A tyrosine in a helix near the target's C-terminus sits at the center of this site, with tryptophan, methionine and phenylalanine side chains nearby and acidic residues around the edges. The target is a DUF4143 domain-containing protein from Bifidobacterium, and its partner is a 79-residue minibinder.

Target sequence: MQRGILDLYRQDIAKYAATKMHIRSIFDAIPSQLDKKNKRFVLADLSKSARMERYASDFMWLADAGVVILCRNVTEPVSPLKINEHRSLMKVFMADVGLLSAFGMGDARRELLTGDAGINWGSFLENLIAQELLAHGLEPYYYDRARIGEVDFLVERDGQVIPIEAKSGKDYTRHAALNNLLAVREWGLDQAIVLCTDNVSVDDDEPAITYMPWYMTMFIEKPQPEHIIIEEP

Starting binder: MSERQRREREKFIEDLERLVELLSRVPPDRVIRVGRFSVRVSQLSSPDRIERAKEEANRREGPSIQFSILLMLLVLENR

Predicted complex (target, then binder):
């Protein structure tokens, strides 16, 4: 079933890629790029001469077509994130995590149901989180600098930047990069989320860190519109 | 327990109630497919289990990563 869907995406790309071969090569490379420890999309893996200024419109086409999700690096984790996005550093997720599974992410489907070790759940989980965040209108970004480390996601909600870390292990309170990010006082980050295996709890030091189970990603959303209460004498 | 902890736990309970409503739209005998594998909704959750979520908000241990992933896929399938 999912391979039939993959063929449909390739057919749609082929209709437009009759004029743009770059788009197909980007799409086909996504699973292998996400399987790396550092999930940044490396254009040099497509061609030694590949340059972002030549490929930028191809990534945008894929995103506008709803085929991929662009999770761009930011130079600073401050609002508005879009103004701080890095020109060329990004992670590229499938718009539908099922497509990532259809590319044969090893035994991801079997491991999901049987609990077998050895599957890279990190790629699958990050893609699923990105998909959920975007579905809620929260454009995903990430931060990665040598002095700080990598923080999986940043979103902007109500004018505030919120870092989100996804932790799969029992040591989920060990998140050095997140701590480093939060420690930079001029960035004014006052809260963060850690997705983990435990139910909701809060580390209430400033800035506050809220721990929650992964499925609560579906409730990370924009605030409801303000309700005007009219009281009449 | 701090006031922020109390508020986040209250929101967690509210979100669990929203989850109950989302899952109530899916018949318990509905089958979720993940690639070639199939899982029946009744194996993942039930209205009775979800209705106990308020008491479970105080438990430290949450669901497995596999359960969380299947639950998210179920919700996505119904959007």
């Amino acid at each position: 079933m999912q391979r039939g869907i993959l063929d449909l995406y390739r057919q749609d790309i082929a209709k437009y890629a009759a004029t743009k071969m770059h788009i197909r090569s980007i799409f086909d490379a996504i699973p292998s790029q996400l399987d790396k420890k550092n999930k940044r999309f490396v254009l040099a893996d497509l061609s030694k001469s590949a340059r972002m200024e030549r490929y930028a419109s191809d990534f945008m086409w894929l995103a506008d077509a709803g085929v991929v999700i662009l999770c761009r690096n930011v130079t600073e984790p401050v609002s508005p994130l879009k103004i701080n996005e890095h020109r060329s550093l990004m992670k590229v997720f499938m718009a539908d995590v099922g497509l990532l599974s259809a590319f044969g992410m090893g035994d991801a489907r079997r491991e999901l149901l049987t609990g077998d070790a050895g599957i890279n759940w990190g790629s699958f989980l990050e893609n699923l989180i990105a998909q959920e965040l975007l579905a809620h209108g929260l454009e995903p970004y990430y931060y990665d600098r040598a002095r700080i480390g990598e923080v999986d996601f940043l979103v902007e909600r109500d004018g505030q930047v919120i870092p989100i870390e996804a932790k799969s292990g029992k040591d989920y309170t060990r998140h050095a990069a997140l701590n480093n990010l939060l420690a930079v006082r001029e960035w004014g980050l006052d809260q963060a989320i850690v997705l983990c295996t435990d139910n909701v709890s809060v580390d209430d030091d400033e800035p506050a860190i809220t721990y929650m189970p992964w499925y609560m990603t579906m409730f990370i959303e924009k605030p409801q519109p303000e309700h005007i209460i009219i009281e009449e004498p | 327990m701090s006031e922020r902890q109390r508020r986040e736990r209250e929101k967690f309970i509210e979100d669990l109630e929203r989850l109950v409503e989302l899952l109530s739209r899916v018949p318990p005998d509905r089958v979720i497919r993940v690639g070639r594998f199939s899982v029946r909704v009744s194996q993942l959750s039930s209205p009775d289990r979800i209705e106990r979520a308020k008491e479970e908000a105080n438990r430290r241990e949450g669901p497995s990563i596999q359960f969380s992933i299947l639950l998210m896929l179920l919700v996505l399938e119904n959007r």

Nothing here is measured experimentally: the structures and the binding effects are all computational predictions.

That tyrosine is Tyr215. In the starting model, binder Leu16 and Leu19 reach it from helix 1, Pro63 from a loop, and Ser68, Leu71 and Met72 from helix 3, while helix 2 hydrogen bonds to target Asn199. Throughout, residues numbered up to 79 are the binder's, and higher numbers are the target's. Each design is built on the running best and compared with it.

The first design, p.Gly62Ile + p.Ile65Leu, ranks far worse than the start. Loop residue Gly62 originally makes a backbone hydrogen bond with target Thr197, and Ile65 in helix 3 rests against Trp214. The variant cannot be placed reliably. A branched residue may not tolerate the loop shape that glycine allows, but the two swaps are not separated, and neither is kept.

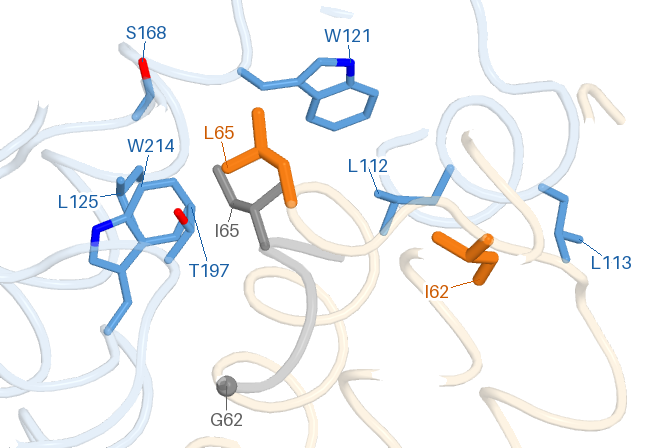
Close-up of p.Gly62Ile + p.Ile65Leu, with old side chains gray, new ones orange, and target residues, including Thr197 and Trp214, blue. In every panel, a dashed line is a polar contact in that particular model; some don't hold up in repeat predictions, and the text doesn't count them.

With p.Leu16Phe, the design is a far better predicted binder. This helix 1 position touches target Tyr215 both before and after, so a plausible explanation is that the larger aromatic ring fits the tyrosine better in this pose. Elsewhere, binder Gln66 moves from Leu112 to Trp121, and Phe37 leaves Arg109 and Leu113. This becomes the running best.

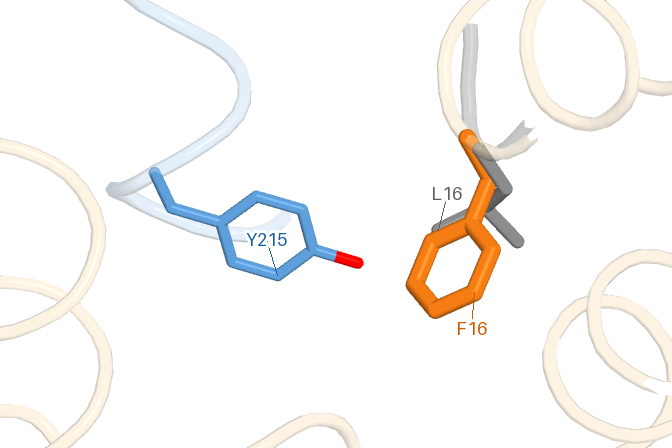
The p.Leu16Phe swap beside target Tyr215.

The combination p.Asp15Glu + p.Arg18Met + p.Ser68Gly is computed to be strongly unfavorable. In helix 1, Glu15 keeps aspartate's contact with target Phe219 but loses Met216. Arg18 lies along Phe219 and forms a salt bridge with Glu221, whereas neutral methionine only grazes the ring. In helix 3, glycine gives up most of serine's contact with Trp214 and Tyr215. The pose shifts too, and any of these losses could contribute.

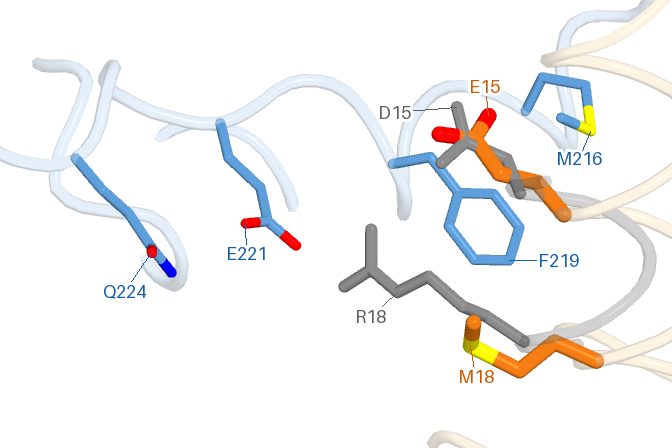
The p.Asp15Glu and p.Arg18Met swaps with target Met216, Phe219 and Glu221.

Next, p.Glu8Tyr + p.Arg18Lys ranks far worse. In the running best, Glu8 of helix 1 lies against the target's strand residues Val202 and Thr210. Lysine preserves the charge that Arg18 offers Glu221, though with less reach, while tyrosine adds considerable bulk. The model finds no dependable binding arrangement, so contacts cannot tell us which change matters.

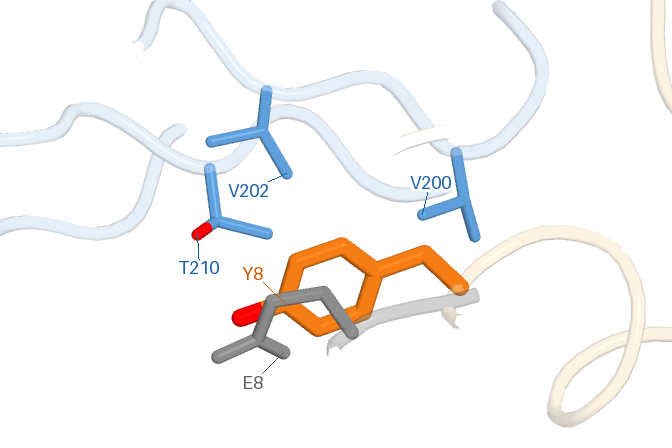
The p.Glu8Tyr swap with target Val200, Val202 and Thr210.

The single swap p.Met72Thr gives a much poorer predicted binder. Met72 extends from helix 3 among target Leu128, Glu132, Tyr215, Thr217 and Met218, and without it the binder's placement becomes uncertain. Threonine is short, polar and branched close to the backbone, so it probably cannot fill the space that a long, flexible methionine occupies.

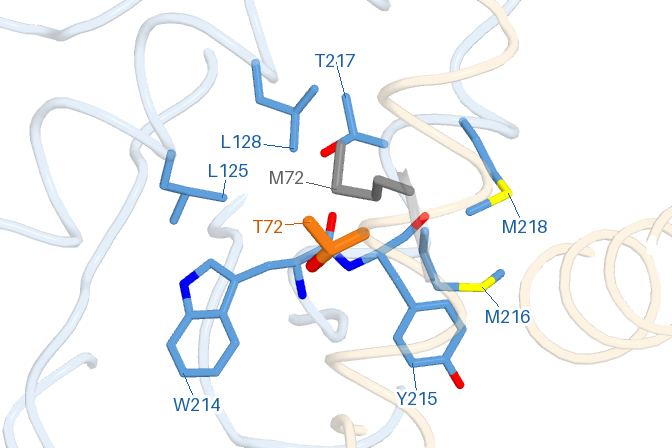
The p.Met72Thr variant laid onto the earlier pose, among target Leu128, Tyr215, Thr217 and Met218.

For p.Gly35Ala + p.Arg36Gln + p.Glu56Thr, the ranking is far worse. Loop residues Gly35 and Arg36 only skim the target near Gly115, whereas Glu56 in helix 2 hydrogen bonds to Asn199 through both backbone and side chain. The variant has no trustworthy pose. Losing glutamate's hydrogen bond or glycine's conformational freedom could each be responsible.

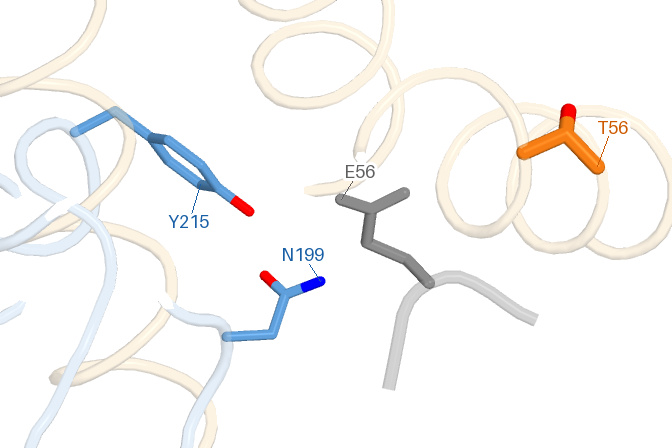
The p.Glu56Thr swap, with the variant laid onto the earlier pose, near target Asn199 and Tyr215.

With p.Arg59Asn, the modelled interface deteriorates sharply. This helix 2 position keeps its backbone hydrogen bond to target Asn199, so its own contact does not explain the result. The losses are elsewhere: Glu56's side-chain bond to Asn199, Ile65 against Trp214, and Met72 against Glu132. Arginine may help indirectly, by supporting the binder's shape.

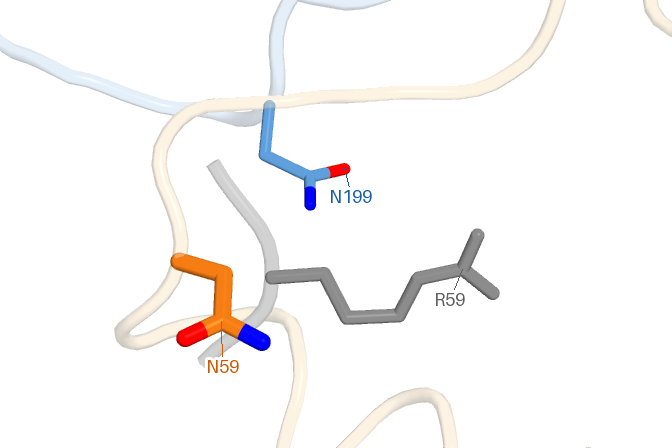
The p.Arg59Asn swap beside target Asn199.

The pair p.Arg9Pro + p.Ser64Phe is computed to be highly unfavorable. Loop residue Ser64 only brushes target Trp214, and phenylalanine makes fuller contact, with Lys170 and Thr197. However, position 9 loses its light touch on Val200, the pose shifts, and the binder's N-terminal end gives up contacts with Val202 and Asp204. Proline lacks the backbone NH that a helix uses, so it may distort helix 1.

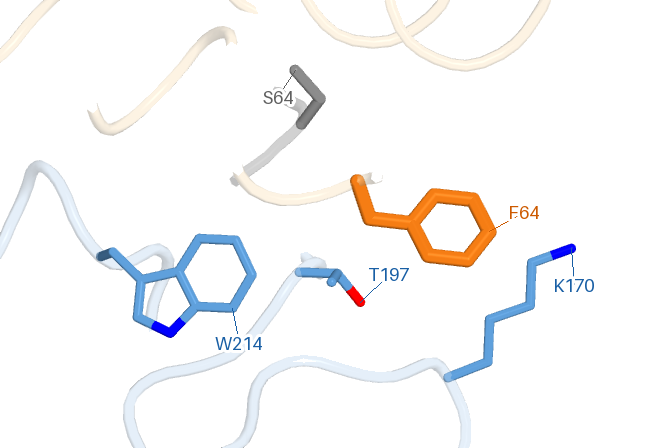
The p.Ser64Phe swap with target Lys170, Thr197 and Trp214.

With p.Glu51Ala + p.Lys54Phe + p.Ser64Gly, the modelled interface improves. Neither Glu51 nor Lys54 in helix 2 has a consistent target contact. Phe54, by contrast, settles against Thr197, Asp198, Pro213, Trp214 and Tyr215, where proline and aromatic rings offer a suitable surface for a phenyl group. Ala51 lightly touches Asn199 and Tyr215, and Gly64 grazes Thr197 and Trp214.

The pose shifts, bringing binder Ile50 onto Tyr215 and Glu55 into a hydrogen bond with Asn199, at the cost of some N-terminal contacts. Phe54 is the most visible change, but its contribution is not isolated. All three swaps carry forward.

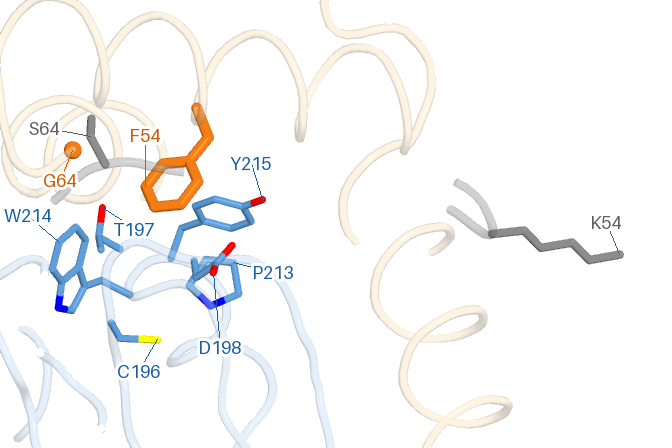
The p.Lys54Phe and p.Ser64Gly swaps, with the old binder laid onto the new pose, near target Thr197, Pro213, Trp214 and Tyr215.

Adding p.Asp15Asn + p.Phe16Leu gives a better predicted binder. Asp15 sits near the similarly charged target Glu221, and asparagine presumably relieves that repulsion while still touching Met216 and Phe219. The restored Leu16 contacts Met216 as well as Tyr215, and the N-terminal end regains contacts with Val202 and Asp204. Phenylalanine's earlier advantage may depend on the earlier pose, or Asn15 may outweigh its loss. This pair enters the running best.

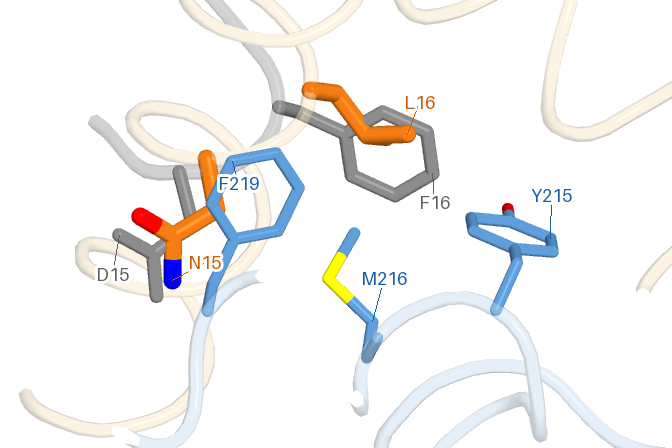
The p.Asp15Asn + p.Phe16Leu swaps with target Tyr215, Met216 and Phe219.

The design p.Phe54His + p.Ile65Pro + p.Leu76Arg ranks about level. Histidine keeps most of phenylalanine's neighbors and adds a hydrogen bond to the backbone of target Thr197. Pro65, at the start of helix 3, retains Leu125 and Trp214 but loses Trp121 and Ser168. Farther along, Arg76 touches Gln131 and turns leucine's contact with Glu132 into a salt bridge. Gains and losses may cancel, and the running best stands.

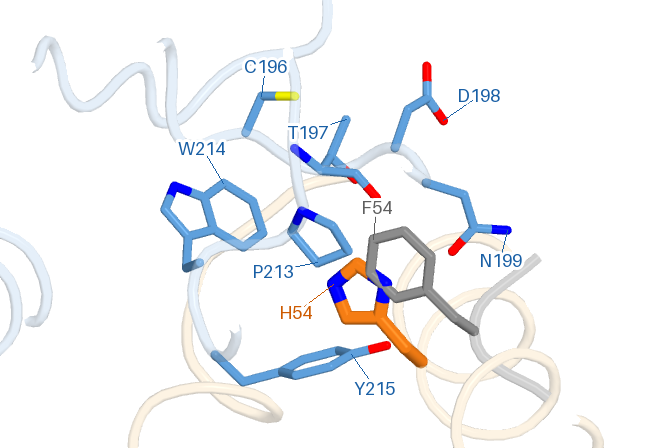
The p.Phe54His swap with target Thr197, Pro213, Trp214 and Tyr215.

On its own, p.Leu76Lys leaves predicted binding essentially unchanged. Leucine's contact with target Glu132 gives way to a salt bridge with Asp96, while binder Ile65 loses Trp121. Charge pairs at an interface edge compete with water, which may explain why this one brings no net gain. The swap is not kept.

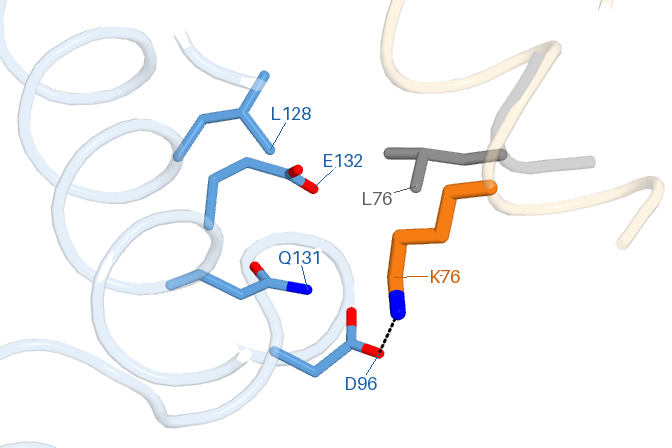
The p.Leu76Lys swap with target Asp96, Gln131 and Glu132.

The pair p.Gln66Ser + p.Ser68Phe makes a far poorer predicted binder. Ser66 stays against target Trp121 and adds a hydrogen bond to it. Phe68 reaches Leu125 and Leu128 as well as Trp214 and Tyr215, but cannot make serine's hydrogen bond to the Tyr215 backbone. Meanwhile, helix 2 loses contacts with Thr197, Asp198 and Asn199. One reading is that the large ring crowds a tight spot and displaces the neighboring helix.

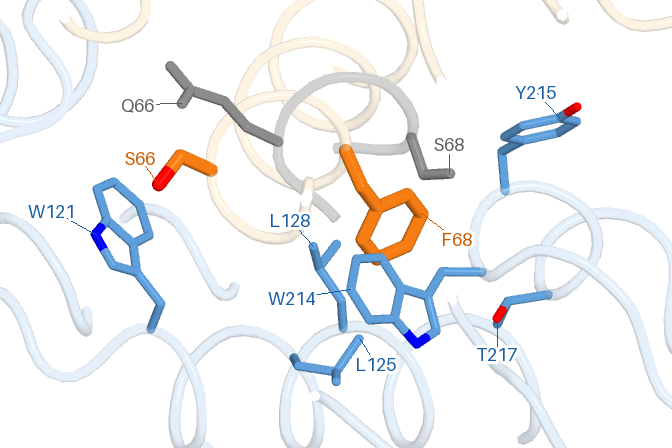
The p.Gln66Ser + p.Ser68Phe swaps with target Trp121, Leu125, Leu128, Trp214 and Tyr215.

With p.Arg18Pro + p.Leu73His, the design ranks far worse. Arg18 normally engages target Phe219 and Glu221, and Leu73 in helix 3 leans on Phe124. No reliable complex emerges for the variant. Proline removes a charge and may kink helix 1, while histidine puts a polar ring at a hydrophobic contact, so either could be at fault.

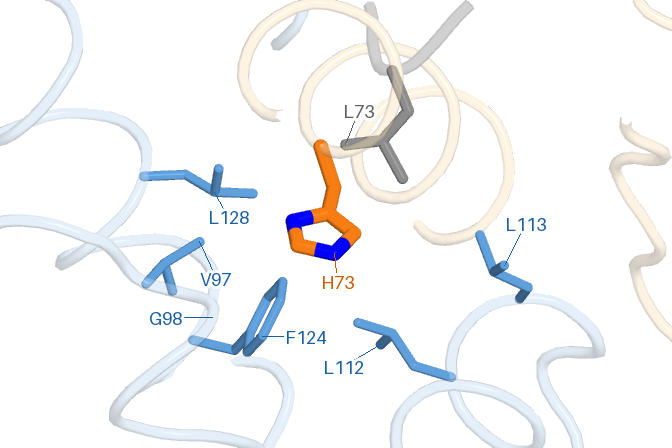
The p.Leu73His swap with target Leu112, Phe124 and Leu128.

The combination p.Arg9Val + p.Phe54Trp + p.Ile65Thr is computed to be unfavorable. Position 9 remains marginal beside target Val200. Despite its size, Trp54 loses phenylalanine's contacts with Asp198 and Trp214, and binder Asn58 loses a hydrogen bond to Thr197. Thr65 keeps only Leu125, giving up Trp121, Ser168 and Trp214. Poorer coverage of the target's tryptophans is a reasonable explanation, though the blame cannot be divided.

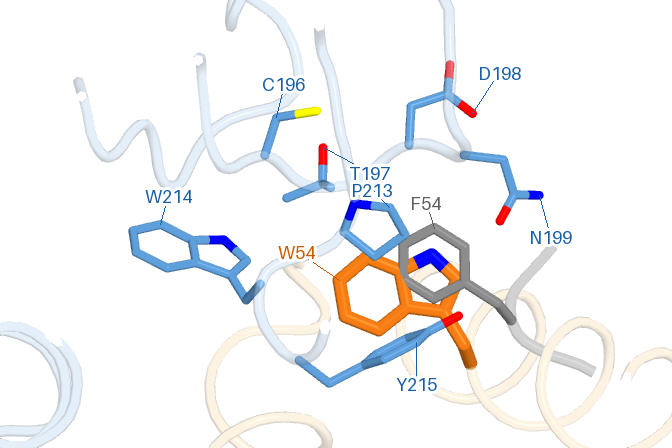
The p.Phe54Trp swap with target Thr197, Asp198, Pro213, Trp214 and Tyr215.

Under p.Phe12Met + p.Arg18Tyr + p.Ser68Asp, the modelled interface deteriorates greatly. In helix 1, Met12 retains target Val200 and Met216 but lacks the ring's contacts with Asn199 and Pro213. Tyr18 touches Phe219 and Lys222 without replacing the salt bridge to Glu221. Asp68 hydrogen bonds to the backbones of Trp214 and Tyr215, yet burying a charge there may cost more than those bonds return. Binder Leu16, Leu19 and Ile50 also lose hydrophobic contacts.

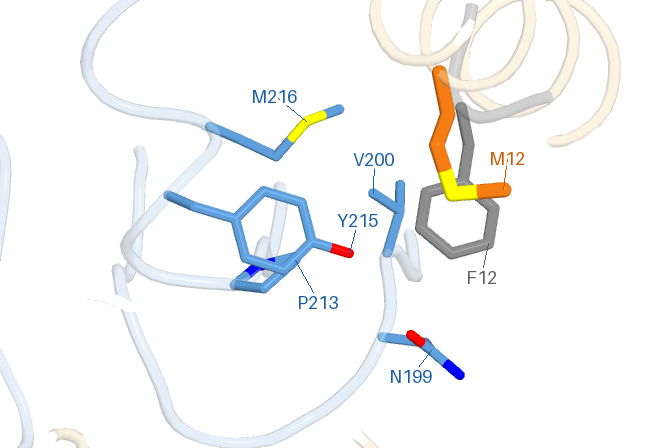
The p.Phe12Met swap with target Asn199, Val200, Pro213 and Met216.

The swap p.Gln66Pro is computed to be roughly neutral. Proline rests against target Trp121 as glutamine does. It is probably tolerated because it falls in the first turn of helix 3, where the backbone NH is not needed for a helical hydrogen bond. The running best keeps Gln66.

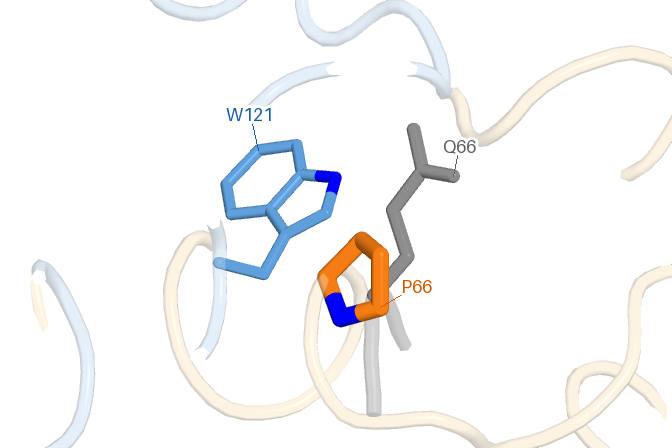
The p.Gln66Pro swap beside target Trp121.

The overall best is therefore p.Asp15Asn + p.Glu51Ala + p.Lys54Phe + p.Ser64Gly, with position 16 back at its original leucine. It ranks far better than the start, and its interface is predicted with confidence.

Final binder: MSERQRREREKFIENLERLVELLSRVPPDRVIRVGRFSVRVSQLSSPDRIARAFEEANRREGPGIQFSILLMLLVLENR

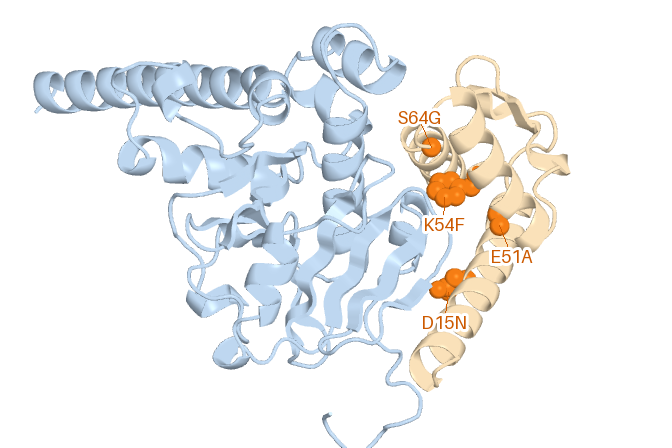
The whole final complex, with the target pale blue, the binder pale orange and side chains that differ from the start as orange spheres.

For this target, the predictions favor surrounding Tyr215 and its neighbors with hydrophobic side chains from all three helices. Helix 1 supplies Phe12, Leu19 and either leucine or phenylalanine at 16, depending on context. Helix 2 supplies Ile50 and a modest ring at 54: phenylalanine arrives in an improved design together with small residues at 51 and 64, histidine appears in a neutral one, and tryptophan in a poorer one. Helix 3 covers Trp121, Phe124, Leu125 and Leu128 with Ile65, Ile69, Leu73 and the long, nonpolar Met72.

The favored polar residues are a neutral amide at 15, arginine at 18 facing target Glu221, and a small, hydrogen-bonding serine at 68. Every design replacing Arg18 or Ser68 ranks far worse, although always alongside other swaps. Positions 66 and 76 have some latitude. The predictions argue most directly against threonine at 72 and asparagine at 59, and more tentatively against proline within helix 1, bulk or charge at 68, and polar side chains at 65 and 73.